Target, the PPC domain-containing protein of Clostridium perfringens (possibly one domain of it): MEIIECLYSIDIQNPSDLNIVVENLDNIKMNWLLYSADDLSNYVDYANVGGNKLSNTCKLNPGKYYLCVYQFENSGTGNYTVNLQNK

Starting antibody Fv, heavy and light variable domains: VH: EVQLVQSGAEVKKPGDSLKISCKGSGYTFTDYWIGWVRQKPGKGLEWMGIISPYDSDTRYSPSSLGQVSISVDKSISTAYLQWSSLKASDTAMYYCARSEEGTESTKLSGILAYWGQGTLVTVSS VL: QSVLTQPPSVSAAPGQKVTISCSGSNSIVDQLIASWYQQLPETAPKLLIYENDKRASGIPDRFSGSKSGTSATLGITGLQTGDEADYYCGTWEVRRDYGVFGTGTKVTVL

Folding the sequences together gives this model.
Amino acid sequence: MEIIECLYSIDIQNPSDLNIVVENLDNIKMNWLLYSADDLSNYVDYANVGGNKLSNTCKLNPGKYYLCVYQFENSGTGNYTVNLQNK
Amino acid sequence: EVQLVQSGAEVKKPGDSLKISCKGSGYTFTDYWIGWVRQKPGKGLEWMGIISPYDSDTRYSPSSLGQVSISVDKSISTAYLQWSSLKASDTAMYYCARSEEGTESTKLSGILAYWGQGTLVTVSS
Amino acid sequence: QSVLTQPPSVSAAPGQKVTISCSGSNSIVDQLIASWYQQLPETAPKLLIYENDKRASGIPDRFSGSKSGTSATLGITGLQTGDEADYYCGTWEVRRDYGVFGTGTKVTVL
């Protein structure tokens, strides 16, 4: 069973290389997916490998995006941090 | 040459434990994921799980989770598939396969580029 | 649990073309990045196509892959008796974090 948190809205004004890092603080299996607000049925990028630090640099056109974190432990939620940085 | 050589056929009874092996050669073992695929008699391929030999990061299909254990011993370039108590429904051919993706990649897409010869496991009373 | 559906069988005479479809739920198909595997009788599977349309090393160009609309497709042209095998599509279910194979297609050369 997974827990989904789509809590991070990202506005991109100009074509950007955005580095997204999600750091797992409680050793809970997780991944993240990035969606365009224009099409929430299709992810535009993701990271599912990196142990406690899931990082990817996404090439993004201008627009609004949602970053969704998926946690796969049924025993509750784990703590994590989100860092977004233009490259 | 990349090779995956699996342990030999097994004939077992329900309730037996079993650990089958897959030894990789011709490449740096810790650089690529190892997956396990089941094929029951007369049936199709069923994805079971995959492991990174680098850090033992492991993913299971819903049907395999809690039913089998996937592990590695990177000192001998070997991956394992293990049952604590076999059932007759575990009768199948079991393949190991090496990923196309490296263990350093941030994305696992499950492309299985190189395959072992298979291990036939027969479980009958 | 996710399912990739393939036709159970296809057949054609030598020299002809066959195509094999692979489809899943709408969300899977829209994001589908397909691999294709050939399993000759009594042998281990072999990777043919990855990333929808890229041939694995040593695979002849009469094997091709594509993705159109809601389906991934394997094409085999110039069908040969040695192509008689089972064919499986495969993908990674990113949201659920595990691999999935298609139901399999038997190709028969008439």
């Amino acid at each position: 069973m997974e827990i989904i948190e789509c809590l991070y809205s990202i506005d991109i004004q100009n074509p950007s290389d955005l580095n997204i890092v999600v750091e797992n603080l409680d050793n809970i299996k997780m991944n993240w997916l990035l969606y365009s607000a224009d099409d929430l049925s299709n992810y535009v990028d993701y990271a599912n490998v990196g142990g406690n630090k899931l990082s990817n640099t996404c090439k993004l056109n201008p627009g609004k995006y949602y970053l969704c974190v998926y946690q796969f432990e049924n025993s509750g939620t784990g703590n994590y941090t989100v860092n977004l940085q233009n490259k | 040459e990349v090779q995956l050589v699996q342990s030999g056929a097994e004939v077992k009874k329900p309730g037996d434990s079993l650990k089958i092996s897959c030894k990789g050669s011709g490449y740096t073992f810790t650089d690529y994921w190892i997956g396990w695929v089941r094929q029951k008699p007369g049936k199709g391929l069923e994805w079971m799980g995959i492991i990174s030999p680098y850090d033992s990061d492991t993913r299971y299909s819903p049907s395999s989770l809690g039913q089998v254990s996937i592990s590695v011993d990177k000192s001998i370039s070997t991956a394992y598939l293990q049952w604590s108590s076999l059932k007759a429904s575990d009768t199948a051919m079991y393949y190991c396969a090496r990923s196309e993706e490296g263990t350093e990649s941030t994305k696992l897409s499950g492309i299985l580029a190189y395959w072992g010869q298979g291990t036939l496991v027969t479980v009958s009373s | 649990q996710s399912v990739l559906t393939q036709p159970p069988s296809v057949s054609a005479a030598p020299g002809q073309k066959v195509t094999i479809s692979c489809s899943g739920s709408n969300s899977i198909v829209d994001q589908l990045i397909a691999s294709w595997y050939q399993q000759l009788p009594e042998t281990a599977p072999k990777l043919l196509i990855y990333e929808n349309d890229k041939r694995a090393s040593g695979i002849p160009d009469r094997f091709s892959g594509s993705k159109s609309g809601t389906s991934a497709t394997l094409g085999i042209t110039g069908l040969q008796t040695g192509d008689e095998a089972d064919y499986y599509c495969g993908t990674w279910e990113v949201r659920r974090d595990y691999g999935v194979f298609g139901t399999g297609t038997k190709v028969t050369v008439l």

Residues are numbered sequentially along each chain shown. The site on the target combines strand residues (N31, L33, Y35, V44–A47, S55, N56, Y70) with loop residues, among them K29, D39–Y43, N48, V49 and F72. It is rich in tyrosines and polar backbone, with a positive charge at K29 and a negative one at D45. The heavy chain sits mainly over K29, D45–V49 and S55, the light chain over N31–Y35, N42, Y43, Y70 and F72. Every structure and every outcome below is computed, not measured in a laboratory.

Each step tries its substitutions on the parent, the best design so far.

Step 1 is light V94F/R95I/R96Y, all in CDR-L3. In the parent, V94 bonds N31 through its backbone and packs against L33, Y43 and Y46. R95 hydrogen-bonds Y35 and packs on Y35 and Y70, while R96 only grazes F72. Computed binding goes down sharply, and the parent stays. The model settles on no dependable pose, so no new contacts can be read. One plausible factor is that isoleucine has neither the charge nor the hydrogen-bonding ability of R95.

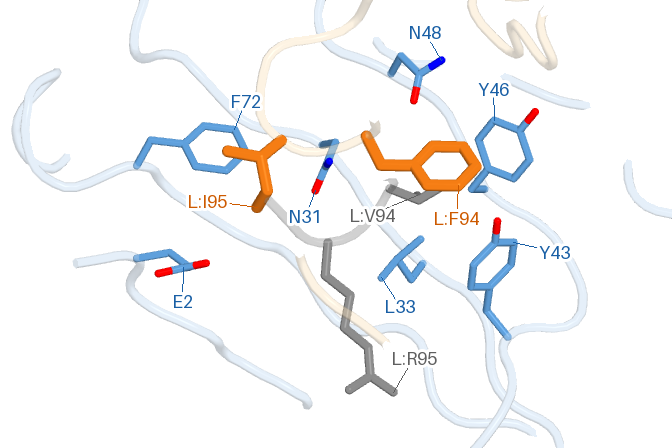
Light V94F and R95I near target N31, L33, Y43 and Y46, with the old side chains in gray, the new ones in orange and the target in blue. These views use one predicted model apiece and draw its polar contacts as dashes; some don't hold up in repeat predictions, and the text doesn't count them.

Step 2 joins heavy G102E/L108P with light Q31F. G102, in CDR-H3, has no steady contact; L108, in the same loop, bonds N48 through its backbone. Q31, in CDR-L1, packs on N42 and Y43, and its side chain bonds the backbone of Y43. Again computed binding drops steeply without a trustworthy pose, so the parent is unchanged. Phenylalanine cannot replace glutamine's hydrogen bond, which may contribute.

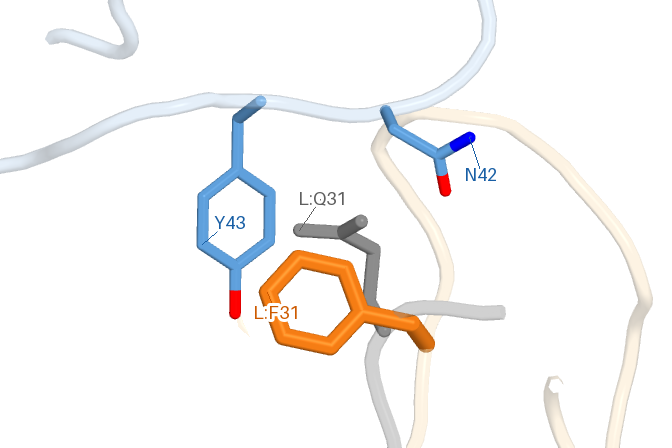
Light Q31F laid onto the earlier design's pose, beside target N42 and Y43.

Step 3 is heavy R59Y/T103D/T106Q. R59, in CDR-H2, lies near the like-charged K29, and its side chain bonds the backbone of N48. In CDR-H3, T103 skims V49, while T106 pairs backbone to backbone with N48 and V49 and packs on S55. Computed binding goes down, so the parent is kept. Y59 retains the N48 bond and adds packing on V49. Q106 reaches the backbone of S55 but pairs only with N48, and D103 touches nothing steadily. The reduced backbone pairing at 106 is a possible cause.

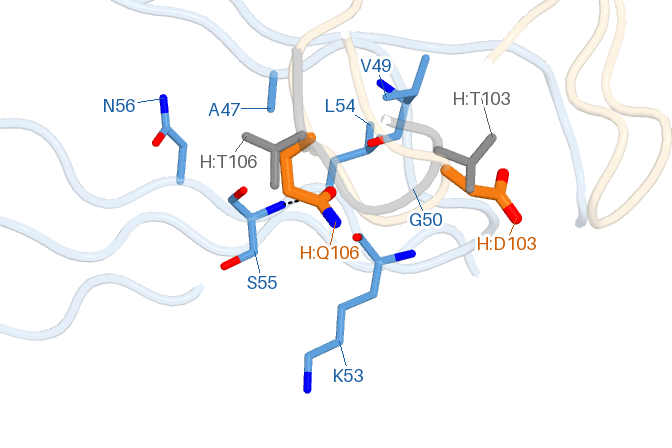
Heavy T106Q and T103D near target V49, S55 and N56.

Step 4 combines heavy T106P with light V94M/D97L. T106 and V94 make the contacts already described; D97, in CDR-L3, bonds N48 and packs on F72. Computed binding goes up, and all three substitutions carry forward into a new parent. P106 keeps its backbone pairing and packs on both S55 and N56. M94 keeps N31, Y43 and Y46 but not L33, L97 packs on N48 and F72, and heavy L108 now meets V49. Light R95 loses its bond to Y35. Extra nonpolar contact may help, though no single substitution can claim the gain.

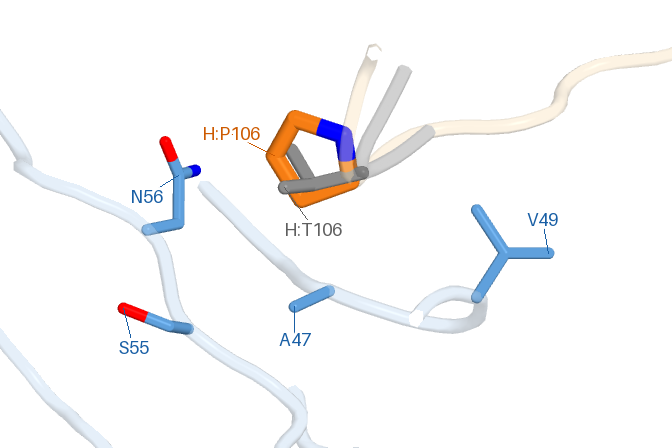
Heavy T106P beside target A47, V49, S55 and N56.

Step 5 is light D30R/M94V/R96K. D30, in CDR-L1, packs on S41; M94 holds N31, Y43 and Y46; R96 now forms a salt bridge with the target's E2. Computed binding stays about level, and the parent remains. R30 merely grazes S41 and N42. The backbone of V94 shifts to N48 while that of R95 takes over N31, and L97 loses F72. K96 keeps the E2 bridge, as expected from its positive charge.

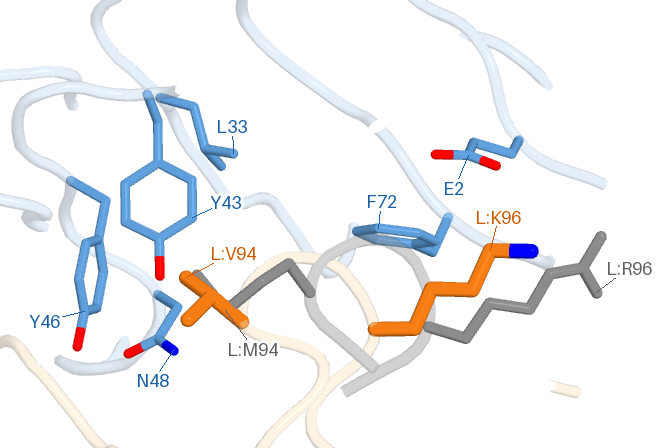
Light M94V and R96K near target E2, Y43, Y46 and N48.

Step 6 brings heavy K107R together with light Q31M/L97W. K107, in CDR-H3, forms a salt bridge with D45 and packs on Y46. Q31 bonds Y43 through its backbone and packs on it, and L97 packs on N48 and F72. The result is a sharp fall in computed binding, with no reliable pose; the parent stands. Arginine keeps the charge, so charge alone does not explain this. Tryptophan's bulk at 97 may crowd the site.

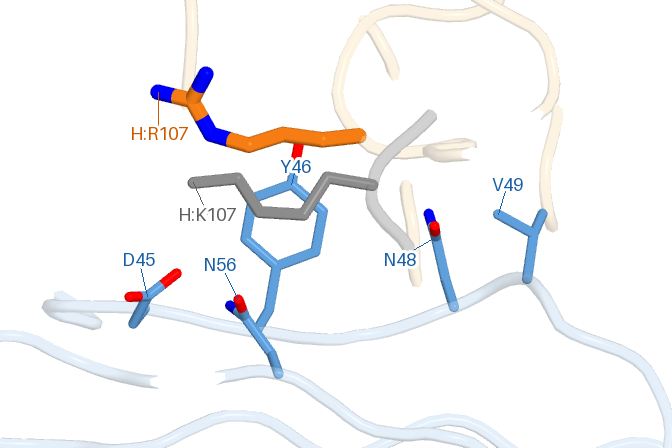
Heavy K107R laid onto the earlier design's pose, near target D45 and Y46.

Step 7 is heavy P106T/K107N with light M94V. P106 pairs with N48 and V49 and packs on S55 and N56, K107 bridges D45, and M94 holds N31, Y43 and Y46. Computed binding plunges, leaving the parent in place. T106 keeps the pairing and bonds the backbone of S55 but loses N56. V94 regains L33, while L97 loses F72. N107 still touches Y46, but being neutral it cannot bridge D45, a likely part of the loss.

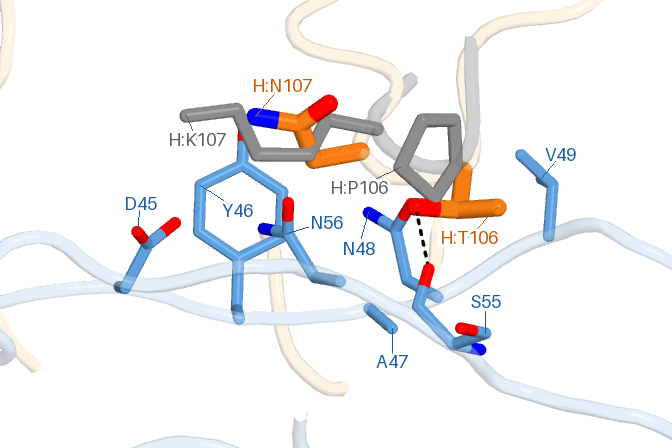
Heavy P106T and K107N near target D45, Y46, S55 and N56.

Step 8 is heavy W33K/P106S/L108E. W33, in CDR-H1, packs on V49; P106 acts as before; L108 bonds N48 through its backbone and packs on V49. Computed binding is far lower, and the parent holds. S106 keeps the backbone pairing and bonds the backbone of S55 but no longer packs there. E108 preserves both of L108's contacts. K33 only brushes V49, so the lost aromatic surface may be to blame.

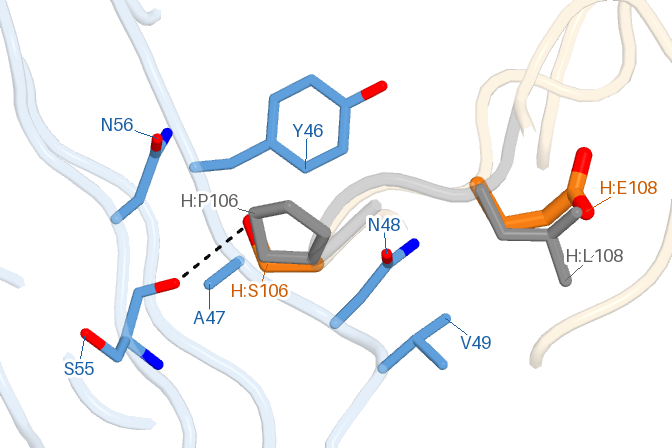
Heavy P106S and L108E around target N48, V49, S55 and N56.

Step 9 pairs heavy D57K with light D30Y/R95F. D57, in CDR-H2, grazes V49 in this parent, D30 packs on S41, and R95 packs on E2 and Y70. Down goes computed binding, by a wide margin, and the parent is retained. No pose is firm enough to show what the new residues touch. K57 puts another positive charge in the loop that lies near K29, so repulsion is one possibility.

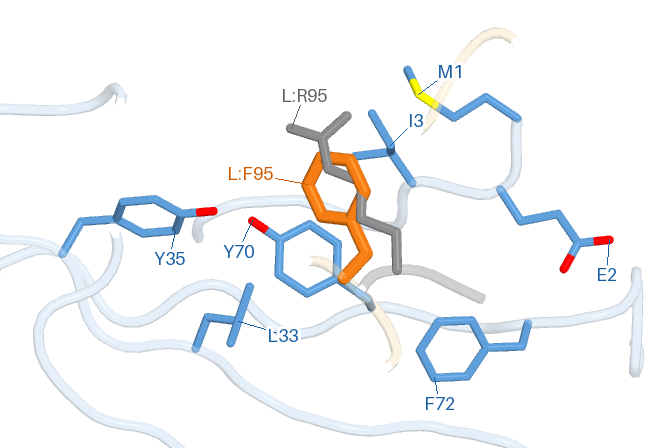
Light R95F near target E2, Y35 and Y70.

Step 10 is heavy S105T with light M94I/R95W. S105, in CDR-H3, skims V49, while M94 and R95 make the contacts just described. Computed binding falls heavily, and the parent does not change. T105 still skims V49, and I94 keeps every listed contact of M94. W95 packs on L33 and Y70 but leaves E2. Having no positive charge to offer E2, tryptophan is the likelier weak point, though this step does not isolate it.

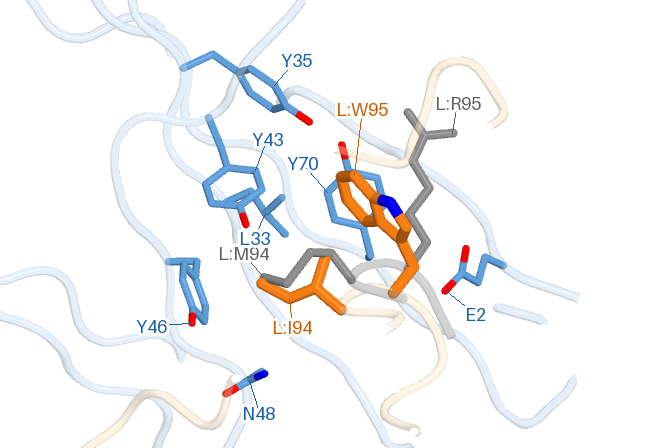
Light M94I and R95W near target E2, N31, L33 and Y70.

Step 11 combines heavy P106Y with light I33R/L97D. P106 pairs with N48 and V49 and packs on S55 and N56; I33, in CDR-L1, packs on Y43; L97 packs on N48 and F72. Computed binding goes up, and all three substitutions pass into a new parent. Y106 keeps its predecessor's contacts and adds a hydrogen bond to N56. R33 keeps Y43 and bonds its backbone. D30 now bonds and packs on Y35, though L108 loses V49. D97, the starting residue restored, bridges K29, where opposite charges plausibly help.

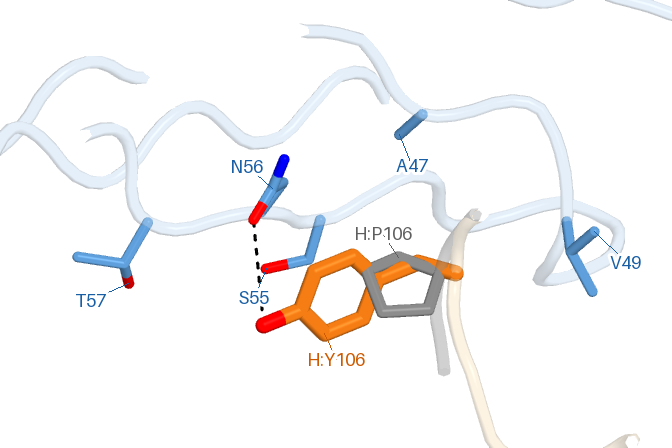
Heavy P106Y near target V49, S55 and N56.

Step 12 is heavy T103D/Y106I with light R96L. T103 grazes V49, Y106 has its pairing, packing and N56 bond, and R96 grazes M1 and F72. Computed binding goes down, and the parent survives. D103 finds no steady contact, L96 packs on E2, and D30 loses Y35. I106 keeps the backbone pairing and N56 packing but not S55. Its side chain cannot hydrogen-bond N56, a plausible cost.

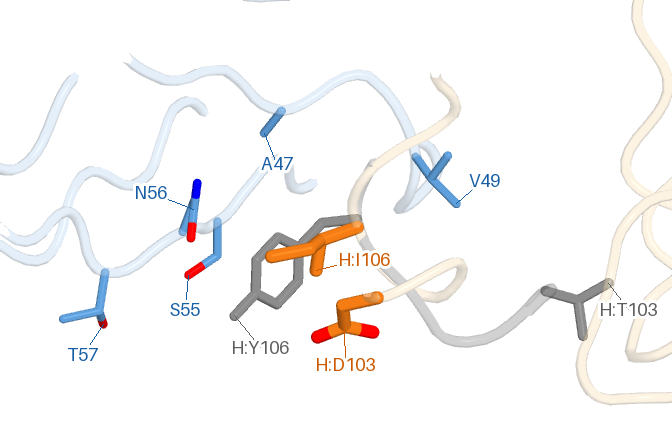
Heavy Y106I and T103D near target V49, S55 and N56.

Step 13 is heavy R59Y/Y106R/L108I. R59 packs on K29 and bonds the backbone of N48, Y106 is as above, and L108 bonds N48 through its backbone. Computed binding drops a long way, and the parent persists. Y59 only grazes N48 and V49. I108 keeps N48 and gains V49, but light D30 loses Y35 and Y43. R106 retains just one backbone partner, V49; losing the tyrosine's aromatic surface may hurt.

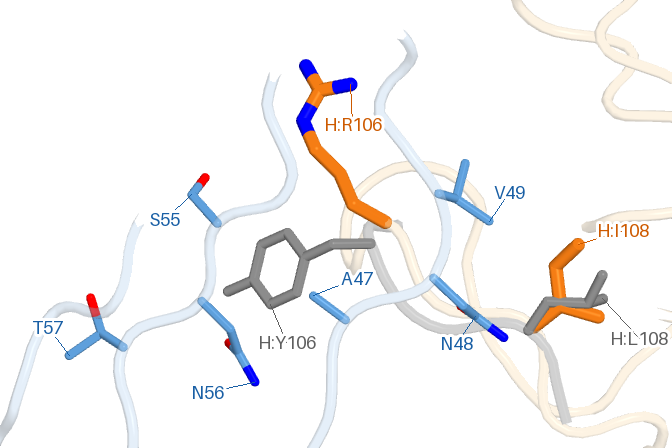
Heavy Y106R and L108I around target N48, V49, S55 and N56.

Step 14 is heavy R59Q/L108Q with light R95M. R59 and L108 play the roles just given, and R95 bonds Y35 and Y70 and packs on Y70. Computed binding is much reduced, so the parent stays. Q59 barely reaches K29, Q108 keeps its backbone bond, and D30 again loses Y35 and Y43. M95 packs on L33 and Y70 but cannot hydrogen-bond the two tyrosines, a probable contributor.

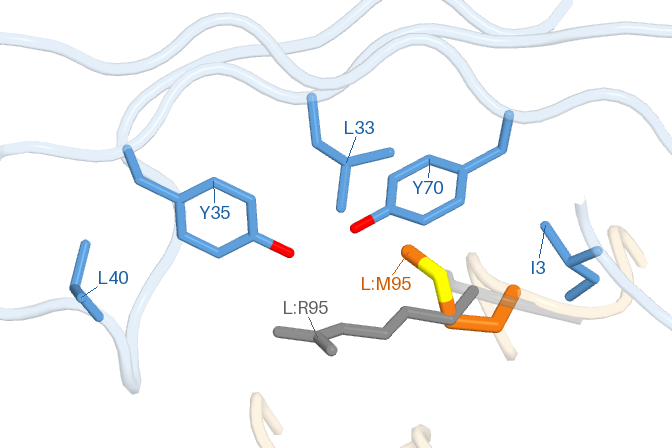
Light R95M near target L33, Y35 and Y70.

Step 15 is heavy K107H/L108H with light M94Y. K107 bridges D45 and packs on Y46, L108 bonds N48 through its backbone, and M94 bonds N31 likewise while packing on L33, Y43 and Y46. Computed binding sinks sharply with no dependable pose, and the parent is kept. Histidine is mostly uncharged at neutral pH, so it may be a poorer partner for D45.

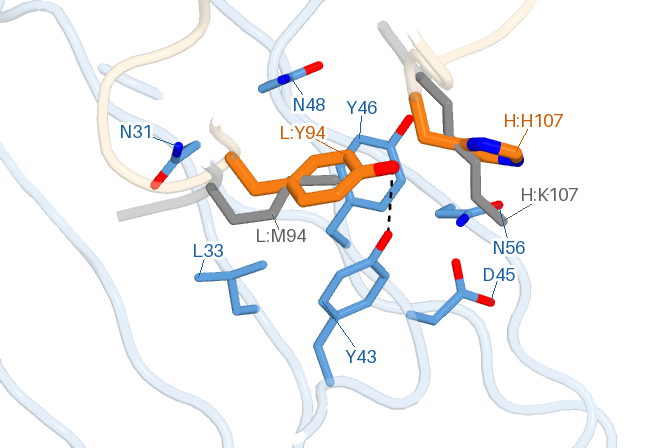
Light M94Y and heavy K107H near target N31, Y43, D45 and Y46.

The overall best is the design from step 11. It differs from the start by heavy T106Y and light I33R/V94M, and its computed binding is far higher, with moderate confidence in the predicted interface.

Final design, heavy and light variable domains: VH: EVQLVQSGAEVKKPGDSLKISCKGSGYTFTDYWIGWVRQKPGKGLEWMGIISPYDSDTRYSPSSLGQVSISVDKSISTAYLQWSSLKASDTAMYYCARSEEGTESYKLSGILAYWGQGTLVTVSS VL: QSVLTQPPSVSAAPGQKVTISCSGSNSIVDQLRASWYQQLPETAPKLLIYENDKRASGIPDRFSGSKSGTSATLGITGLQTGDEADYYCGTWEMRRDYGVFGTGTKVTVL

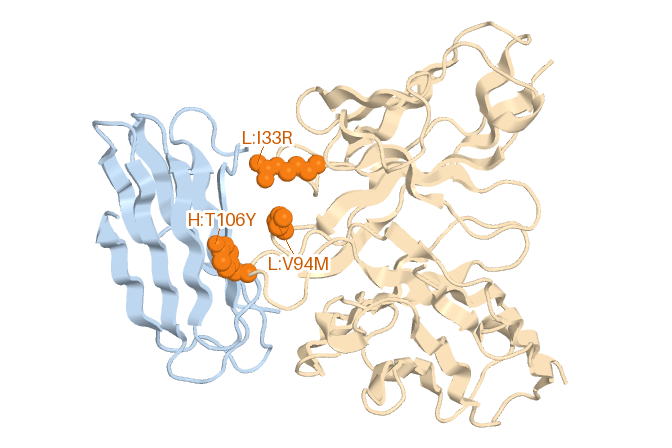
The whole final complex, with the target in pale blue, the binder in pale orange and the side chains that differ from the start as orange spheres.

What does this target want from a binder? The predictions favor a heavy-chain CDR-H3 that pairs with the backbone of N48 and V49 and fills the space by S55 and N56. At heavy 106, tyrosine does this best, and proline also appears in an improved design; glutamine, serine, isoleucine and arginine all come with losses. Heavy 107 favors lysine, facing D45 and Y46: arginine, asparagine and histidine each coincide with a sharp fall. Keeping W33 against V49 and R59 by N48 also looks prudent.

On the light chain, R95 beside Y35 and Y70 looks valuable, since isoleucine, phenylalanine, tryptophan and methionine all accompany steep drops. Position 94 favors a flexible, nonpolar methionine; valine can be tolerated, whereas phenylalanine and tyrosine appear only in failures. R33 suits Y43, and aspartate at 97 suits K29, though leucine there was also part of a gain. Avoid tryptophan at 97 and added positive charge at heavy 57. Because substitutions always came in threes, these are preferences to test one at a time, not settled rules.